The starting design was a minibinder of three helices, set against an ArsR family transcriptional regulator from a candidate division WOR-3 bacterium.

Target sequence: MHIKIMPRMGDIFSALANPVRLKIITLLSRNERCVCEIAVAIKRERSVTSRYLASLAQVGLLKSRRKGKMVLYRLKDKRVLKLLSIGQDMIKNPVKRQREER

Starting design: DLERLRRGFYYAGRYLAAAEDLKEAGVSAAEIRRALRKYERKMKKISERFFRVMKRLVERILNSN

This is the structural model for those sequences.
Amino acid sequence: MHIKIMPRMGDIFSALANPVRLKIITLLSRNERCVCEIAVAIKRERSVTSRYLASLAQVGLLKSRRKGKMVLYRLKDKRVLKLLSIGQDMIKNPVKRQREER
Amino acid sequence: DLERLRRGFYYAGRYLAAAEDLKEAGVSAAEIRRALRKYERKMKKISERFFRVMKRLVERILNSN
């Protein structure tokens, strides 16, 4: 078993360069959720949603666990939320010494 | 602005992946920095503050073992 879930920083950022994936990360910010809840929230079919979740787990952003017949997903490392917050703050209001944007 | 955030993450992903791959391949830090200037310029155009955060991450990659 040589498959390591050791995310590279580049893979993490590339995975986050997608609006649906960003919404999923935000949905999981406080609580783990089942595939069905996530599918409803992102307005996608369960199969499409499962593929998004599996890809995020493969990159190392999410973890899954079984509870009965449900699969629950959670953030593997909540520091990704700090990354999102910092990026949003920097970009939403480009507050810099160069505030004089035309 | 969600689109600017998406673009920032896109270029940051490319920047960091290239730095990681080139360091793993044994390329010198000087050559890596030179190769990555295109990505640095694109991120800087999106947000200079965002670019500086990403550059610190790359410098840690290049300077650590």

The binder's first helix did most of the touching. Its F9, A12 and L16 gathered around target F13, its R4 and L5 lay against target I91, and its D21 and E24 formed salt bridges with target R8. From the third helix, R49, F50 and V53 covered target M90. All structures and outcomes here are computed predictions, and none has been checked at the bench.

With R4D and R49W, predicted binding went down. Binder R4 had hydrogen-bonded to the backbone of target I91, and R49 had rested on target M90. The variant could not be placed reliably, so the cost of losing either arginine remained unclear.

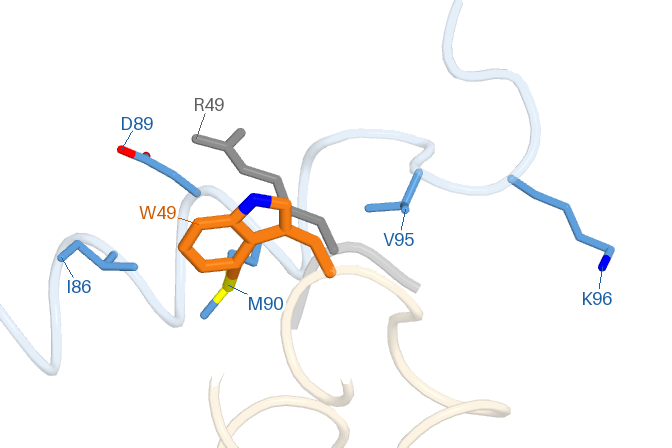
R49W near target D89 and M90, with the old side chain gray, the new one orange and target residues blue. Throughout, dashed lines are the polar contacts of just the one model drawn; the discussion ignores those that don't recur across predictions.

The I46L and F50I variant's predicted affinity decreased. Binder I46 had only grazed target I91, while F50 had leaned on target M90. Giving up the broad aromatic ring may have hurt, but no dependable pose emerged to show it.

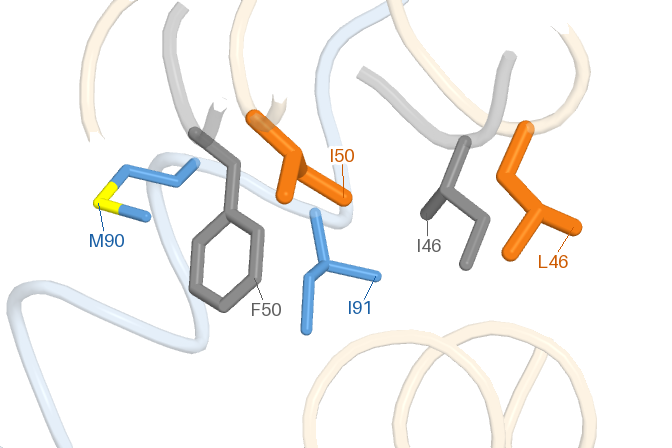
F50I and I46L beside target M90 and I91.

For A17N with V53R, the binding prediction improved greatly. Alanine had hardly reached target G10, whereas asparagine sat against it and hydrogen-bonded to target R8 and D11. An amide both donates and accepts hydrogen bonds, which plausibly suits those oppositely charged neighbors. Binder position 53 moved from target M90 to I86, and the whole pose shifted, so neither mutation can take sole credit. This became the working design.

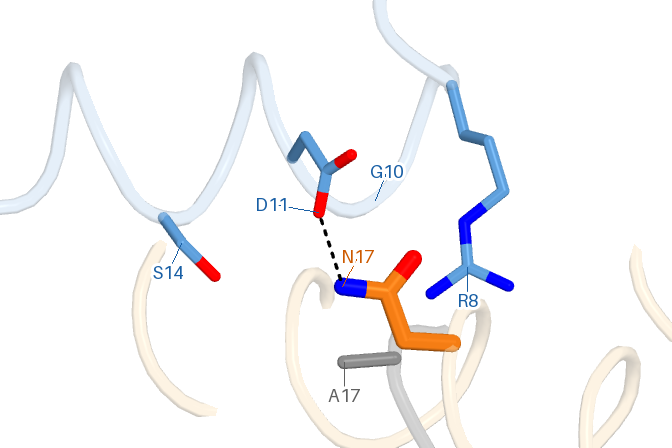
A17N among target R8, G10, D11 and S14.

After N17D and F50W, the modelled interface was much less stable. The aspartate formed a salt bridge with target R8 but put a negative charge near target D11. The tryptophan kept only M90 of the target residues that F50 had touched, losing F13 and I86. Either change could have contributed.

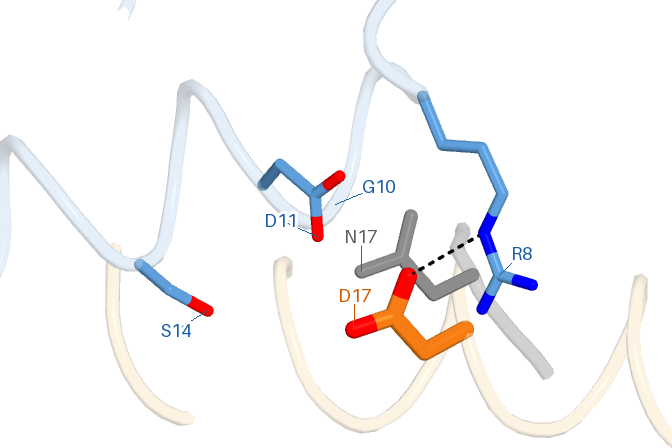
N17D near target R8 and D11.

F9L together with A12I sent predicted binding sharply down. Binder F9 had filled a hydrophobic patch including target F13, L16, A17, L22 and L83, with binder A12 also against F13. Shrinking one side chain while enlarging its neighbor may have spoiled the fit, though the variant's position was too uncertain to tell.

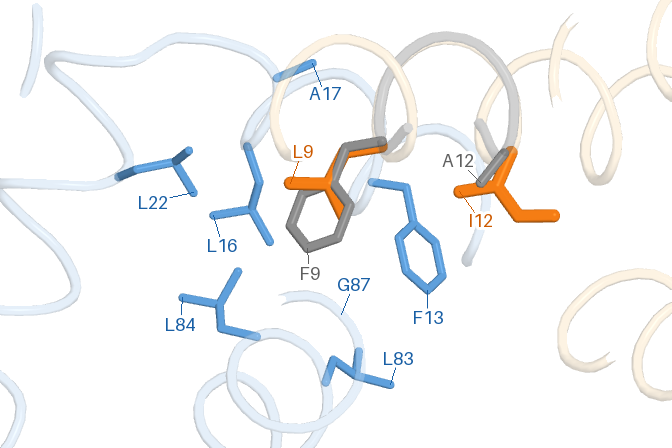
F9L and A12I by target F13, L16, A17 and L83.

Predicted affinity decreased in the D1E and L5H variant. Binder position 1 only brushed target I91 either way. Histidine at position 5 kept leucine's contacts with target L22 and I91 and reached Q88, but lost G87 and M90. A polar ring was probably a poorer match for this greasy surface.

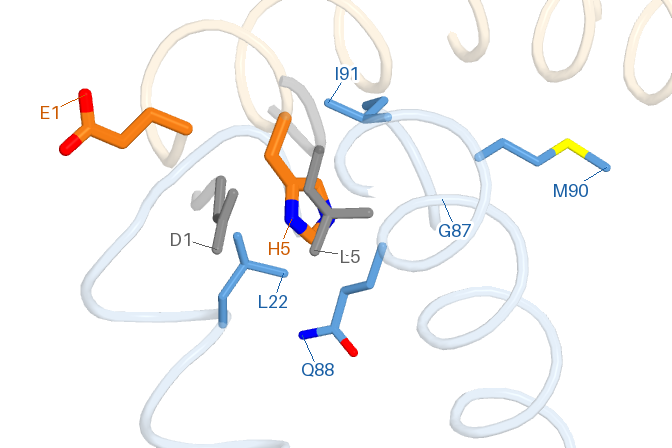
L5H and D1E near target L22, Q88 and I91.

R6I with E20H improved the binding prediction. Isoleucine retained arginine's contacts with target A17, N18 and P19 and added L22, a natural partner for a hydrophobic side chain. Histidine stayed against target R8, although without glutamate's salt bridge. Better nonpolar contact may have outweighed that loss, and both mutations joined the working design.

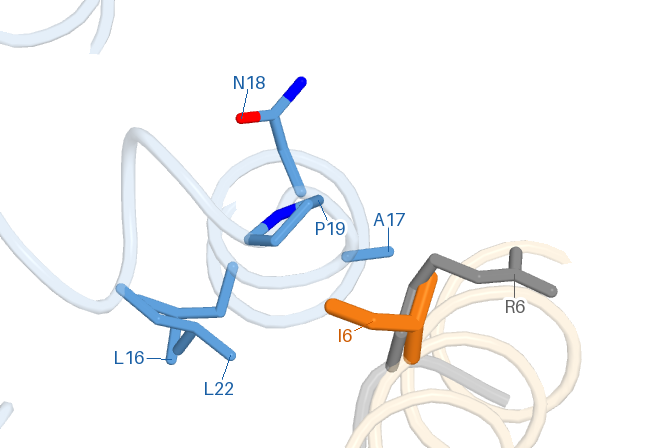
R6I alongside target A17, N18, P19 and L22.

The modelled interface after I6K and R53N was far less stable. Of isoleucine's target partners, lysine kept just A17. Binder R53, which by now lay on target M90, gave way to a shorter asparagine that scarcely reached target I86. Both sites lost contact with nonpolar surface, a likely reason for the drop.

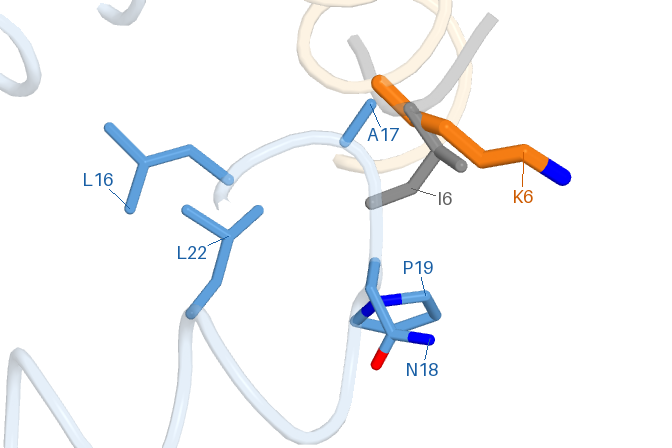
I6K near target A17, P19 and L22.

With N17P and D21M, expected binding fell steeply, and no trustworthy pose was found. Proline cannot make asparagine's hydrogen bonds to target R8 and D11, and it tends to disrupt helices. Methionine cannot replace the salt bridge from binder D21 to target R8.

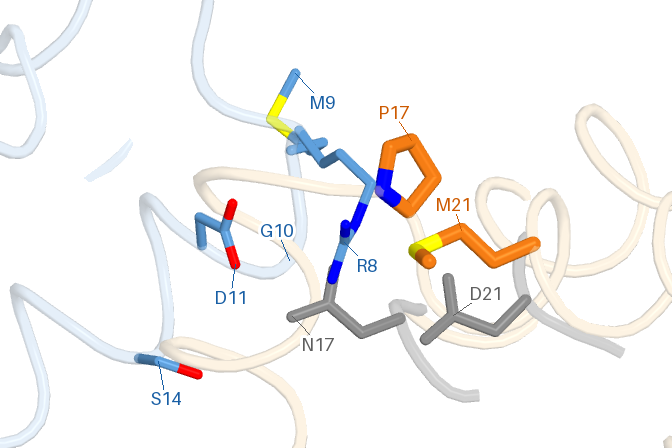
N17P and D21M near target R8 and D11, with the variant laid onto the earlier design's pose.

The G13A and F50M variant had lower predicted affinity. Alanine made fuller contact with target G10, F13 and S14, which glycine had only skimmed. Methionine, however, held just target M90, where phenylalanine had also spanned F13, G87 and I91. The ring's reach may have mattered more than the added methyl group.

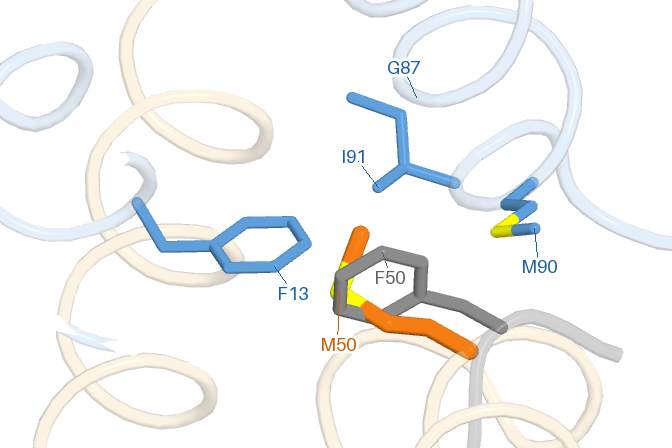
F50M among target F13, G87, M90 and I91.

For Y10L with A12V, the binding prediction weakened greatly. Binder position 10 remained at the fringe of target A17, and position 12 still touched target F13, so these contacts explain little. Binder I6 did lose target N18 and L22, perhaps because the bulkier valine nudged the helix.

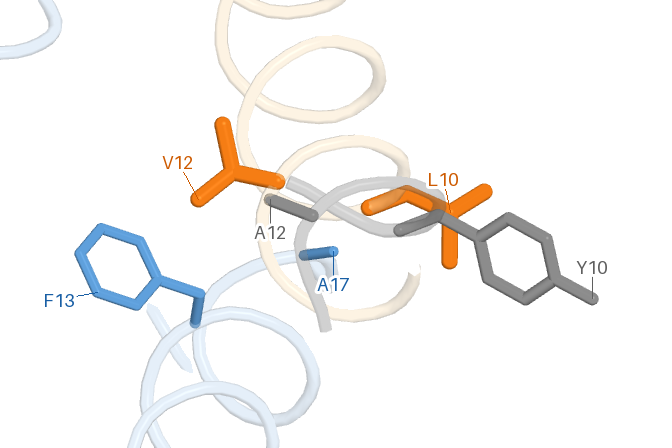
A12V and Y10L beside target F13 and A17.

I6Y and G13A left the modelled interface much less stable. Tyrosine kept target A17 and P19 but lost N18 and L22, suggesting that a large ring fitted there less well than compact isoleucine. Alanine again met target G10, F13 and S14, but its own effect could not be separated out.

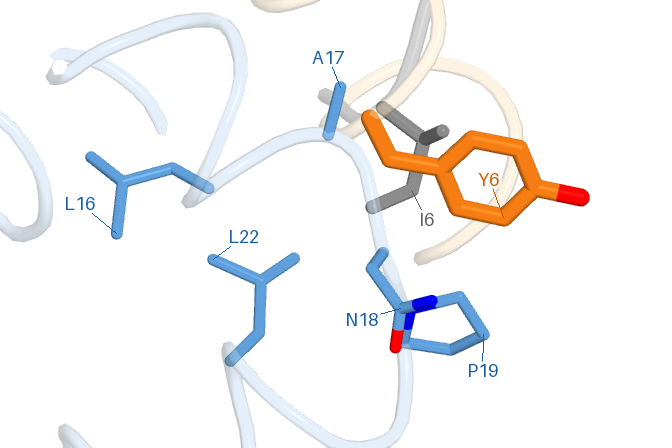
I6Y near target A17, P19 and L22.

With L2M and F51A, predicted binding stayed about level. Leucine and methionine at binder position 2 both made only glancing contact with target L22, and position 51 had no lasting target contact in either form. Binder S47 lost its hydrogen bond to the backbone of target M90 without evident cost. The mutations were not kept.

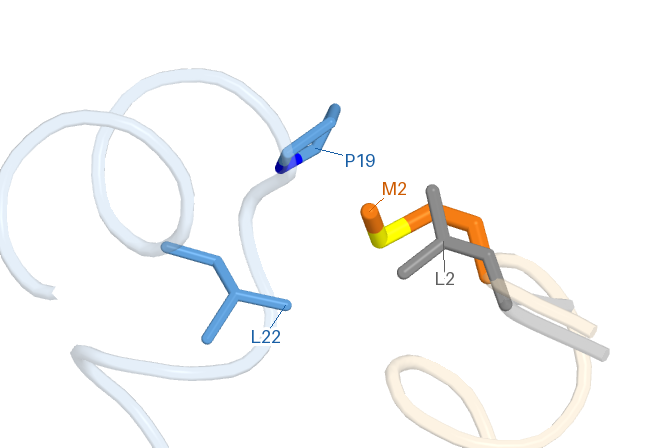
L2M near target P19 and L22.

The A12G and S47L variant's predicted affinity decreased sharply. Glycine gave up alanine's contact with target F13, and it also tends to loosen helices. In the binder's loop, leucine lost both serine's hydrogen bond to target M90 and its contact with target I91. Since that bond had just proved dispensable in the model, its loss alone seems an unlikely explanation.

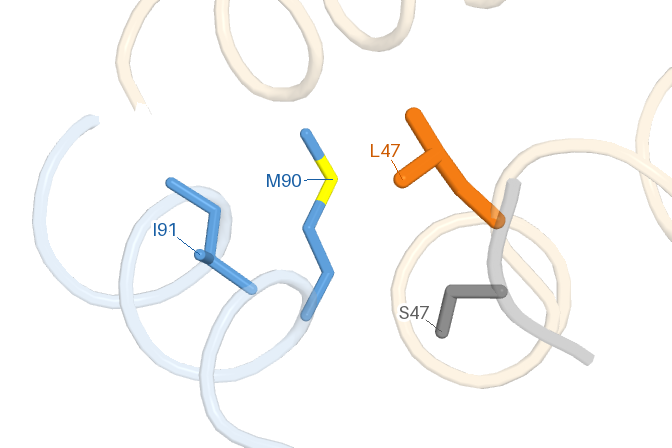
S47L beside target M90 and I91.

N17D with H20E left the binding prediction essentially unchanged. Aspartate again formed a salt bridge with target R8 while sitting near the like charge of target D11, and it also hydrogen-bonded to D11's backbone. Glutamate, like histidine, lay against R8. Aspartate was thus tolerable in this pairing, which casts more suspicion on F50W for the earlier drop. The working design kept N17 and H20.

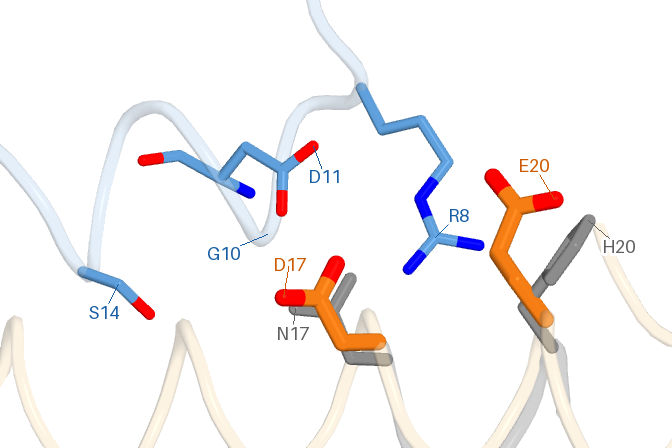
N17D and H20E around target R8, G10 and D11.

After G8L and K44R, the modelled interface was more stable. Glycine at binder position 8 had left target I91 almost untouched, and leucine settled against it. Position 44 made no sustained target contact as lysine or arginine. That makes the new hydrophobic contact the likelier cause, perhaps helped by leucine's preference for helices. Both mutations were carried forward.

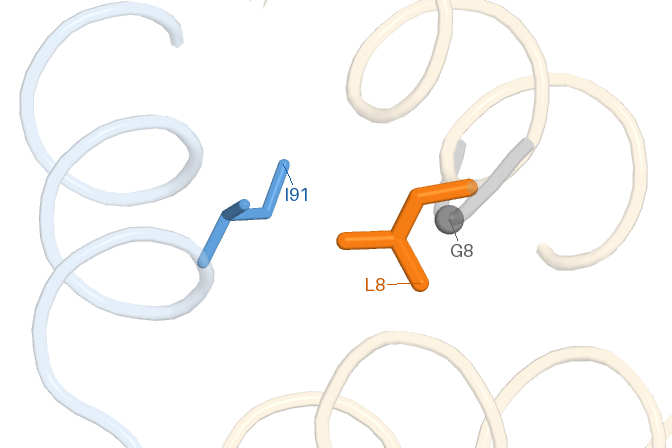
G8L next to target I91.

F9Y with E24A brought predicted binding down. Tyrosine kept phenylalanine's contacts with target F13, L16, A17 and L84, and added a hydrogen bond to the backbone of target L83. Binder E24 had already left the interface, and alanine stayed clear too. Burying a hydroxyl may have cost more than its bond repaid, though binder N17 also lost a hydrogen bond to the backbone of target G10.

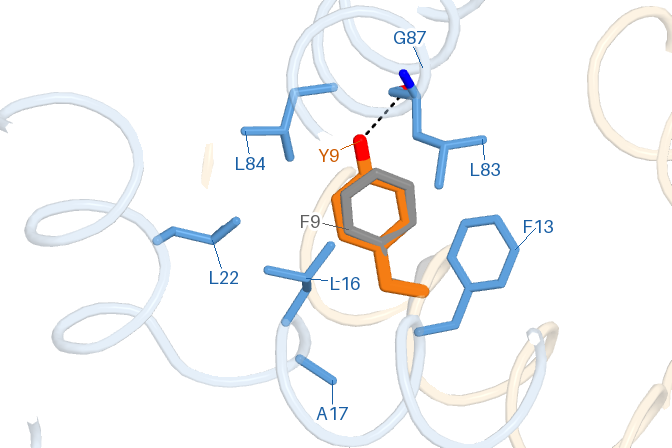
F9Y among target F13, L16, A17, L83 and L84.

The best design overall carried R6I, G8L, A17N, E20H, K44R and V53R. It was predicted to bind far better than the starting design, with a confidently modelled interface.

Final design: DLERLIRLFYYAGRYLNAAHDLKEAGVSAAEIRRALRKYERKMRKISERFFRRMKRLVERILNSN

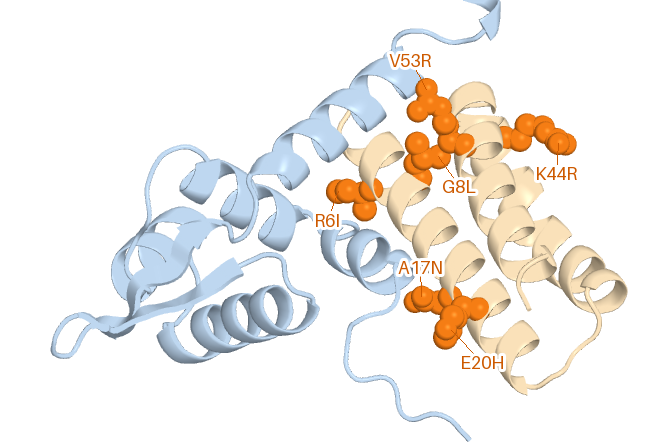
The final complex, with the target pale blue, the binder pale orange and side chains that differ from the start as orange spheres.

The predictions favor a binder that covers this target's nonpolar surface with closely fitted side chains. Around target F13, that meant phenylalanine at binder positions 9 and 50 and a small alanine at 12, supported by L16 and M54. Aliphatic side chains suited the flanks, with binder L5 and L8 against target I91 and binder I6 against target A17, P19 and L22.

At the polar end, the predictions favor a hydrogen-bonding residue such as asparagine at binder position 17, facing target R8 and D11, with binder D21 pairing with R8. The best design also had binder R4 bonding to the backbone of target I91, and binder R49 and R53 lying over target M90, with R49 forming a salt bridge to target D89.

Because mutations came in pairs, the cautions are inferences. The predictions argue against replacing either key phenylalanine, making position 12 larger or smaller, putting histidine at 5 or a charged or bulky residue at 6, and stripping the polar groups from 17 and 21.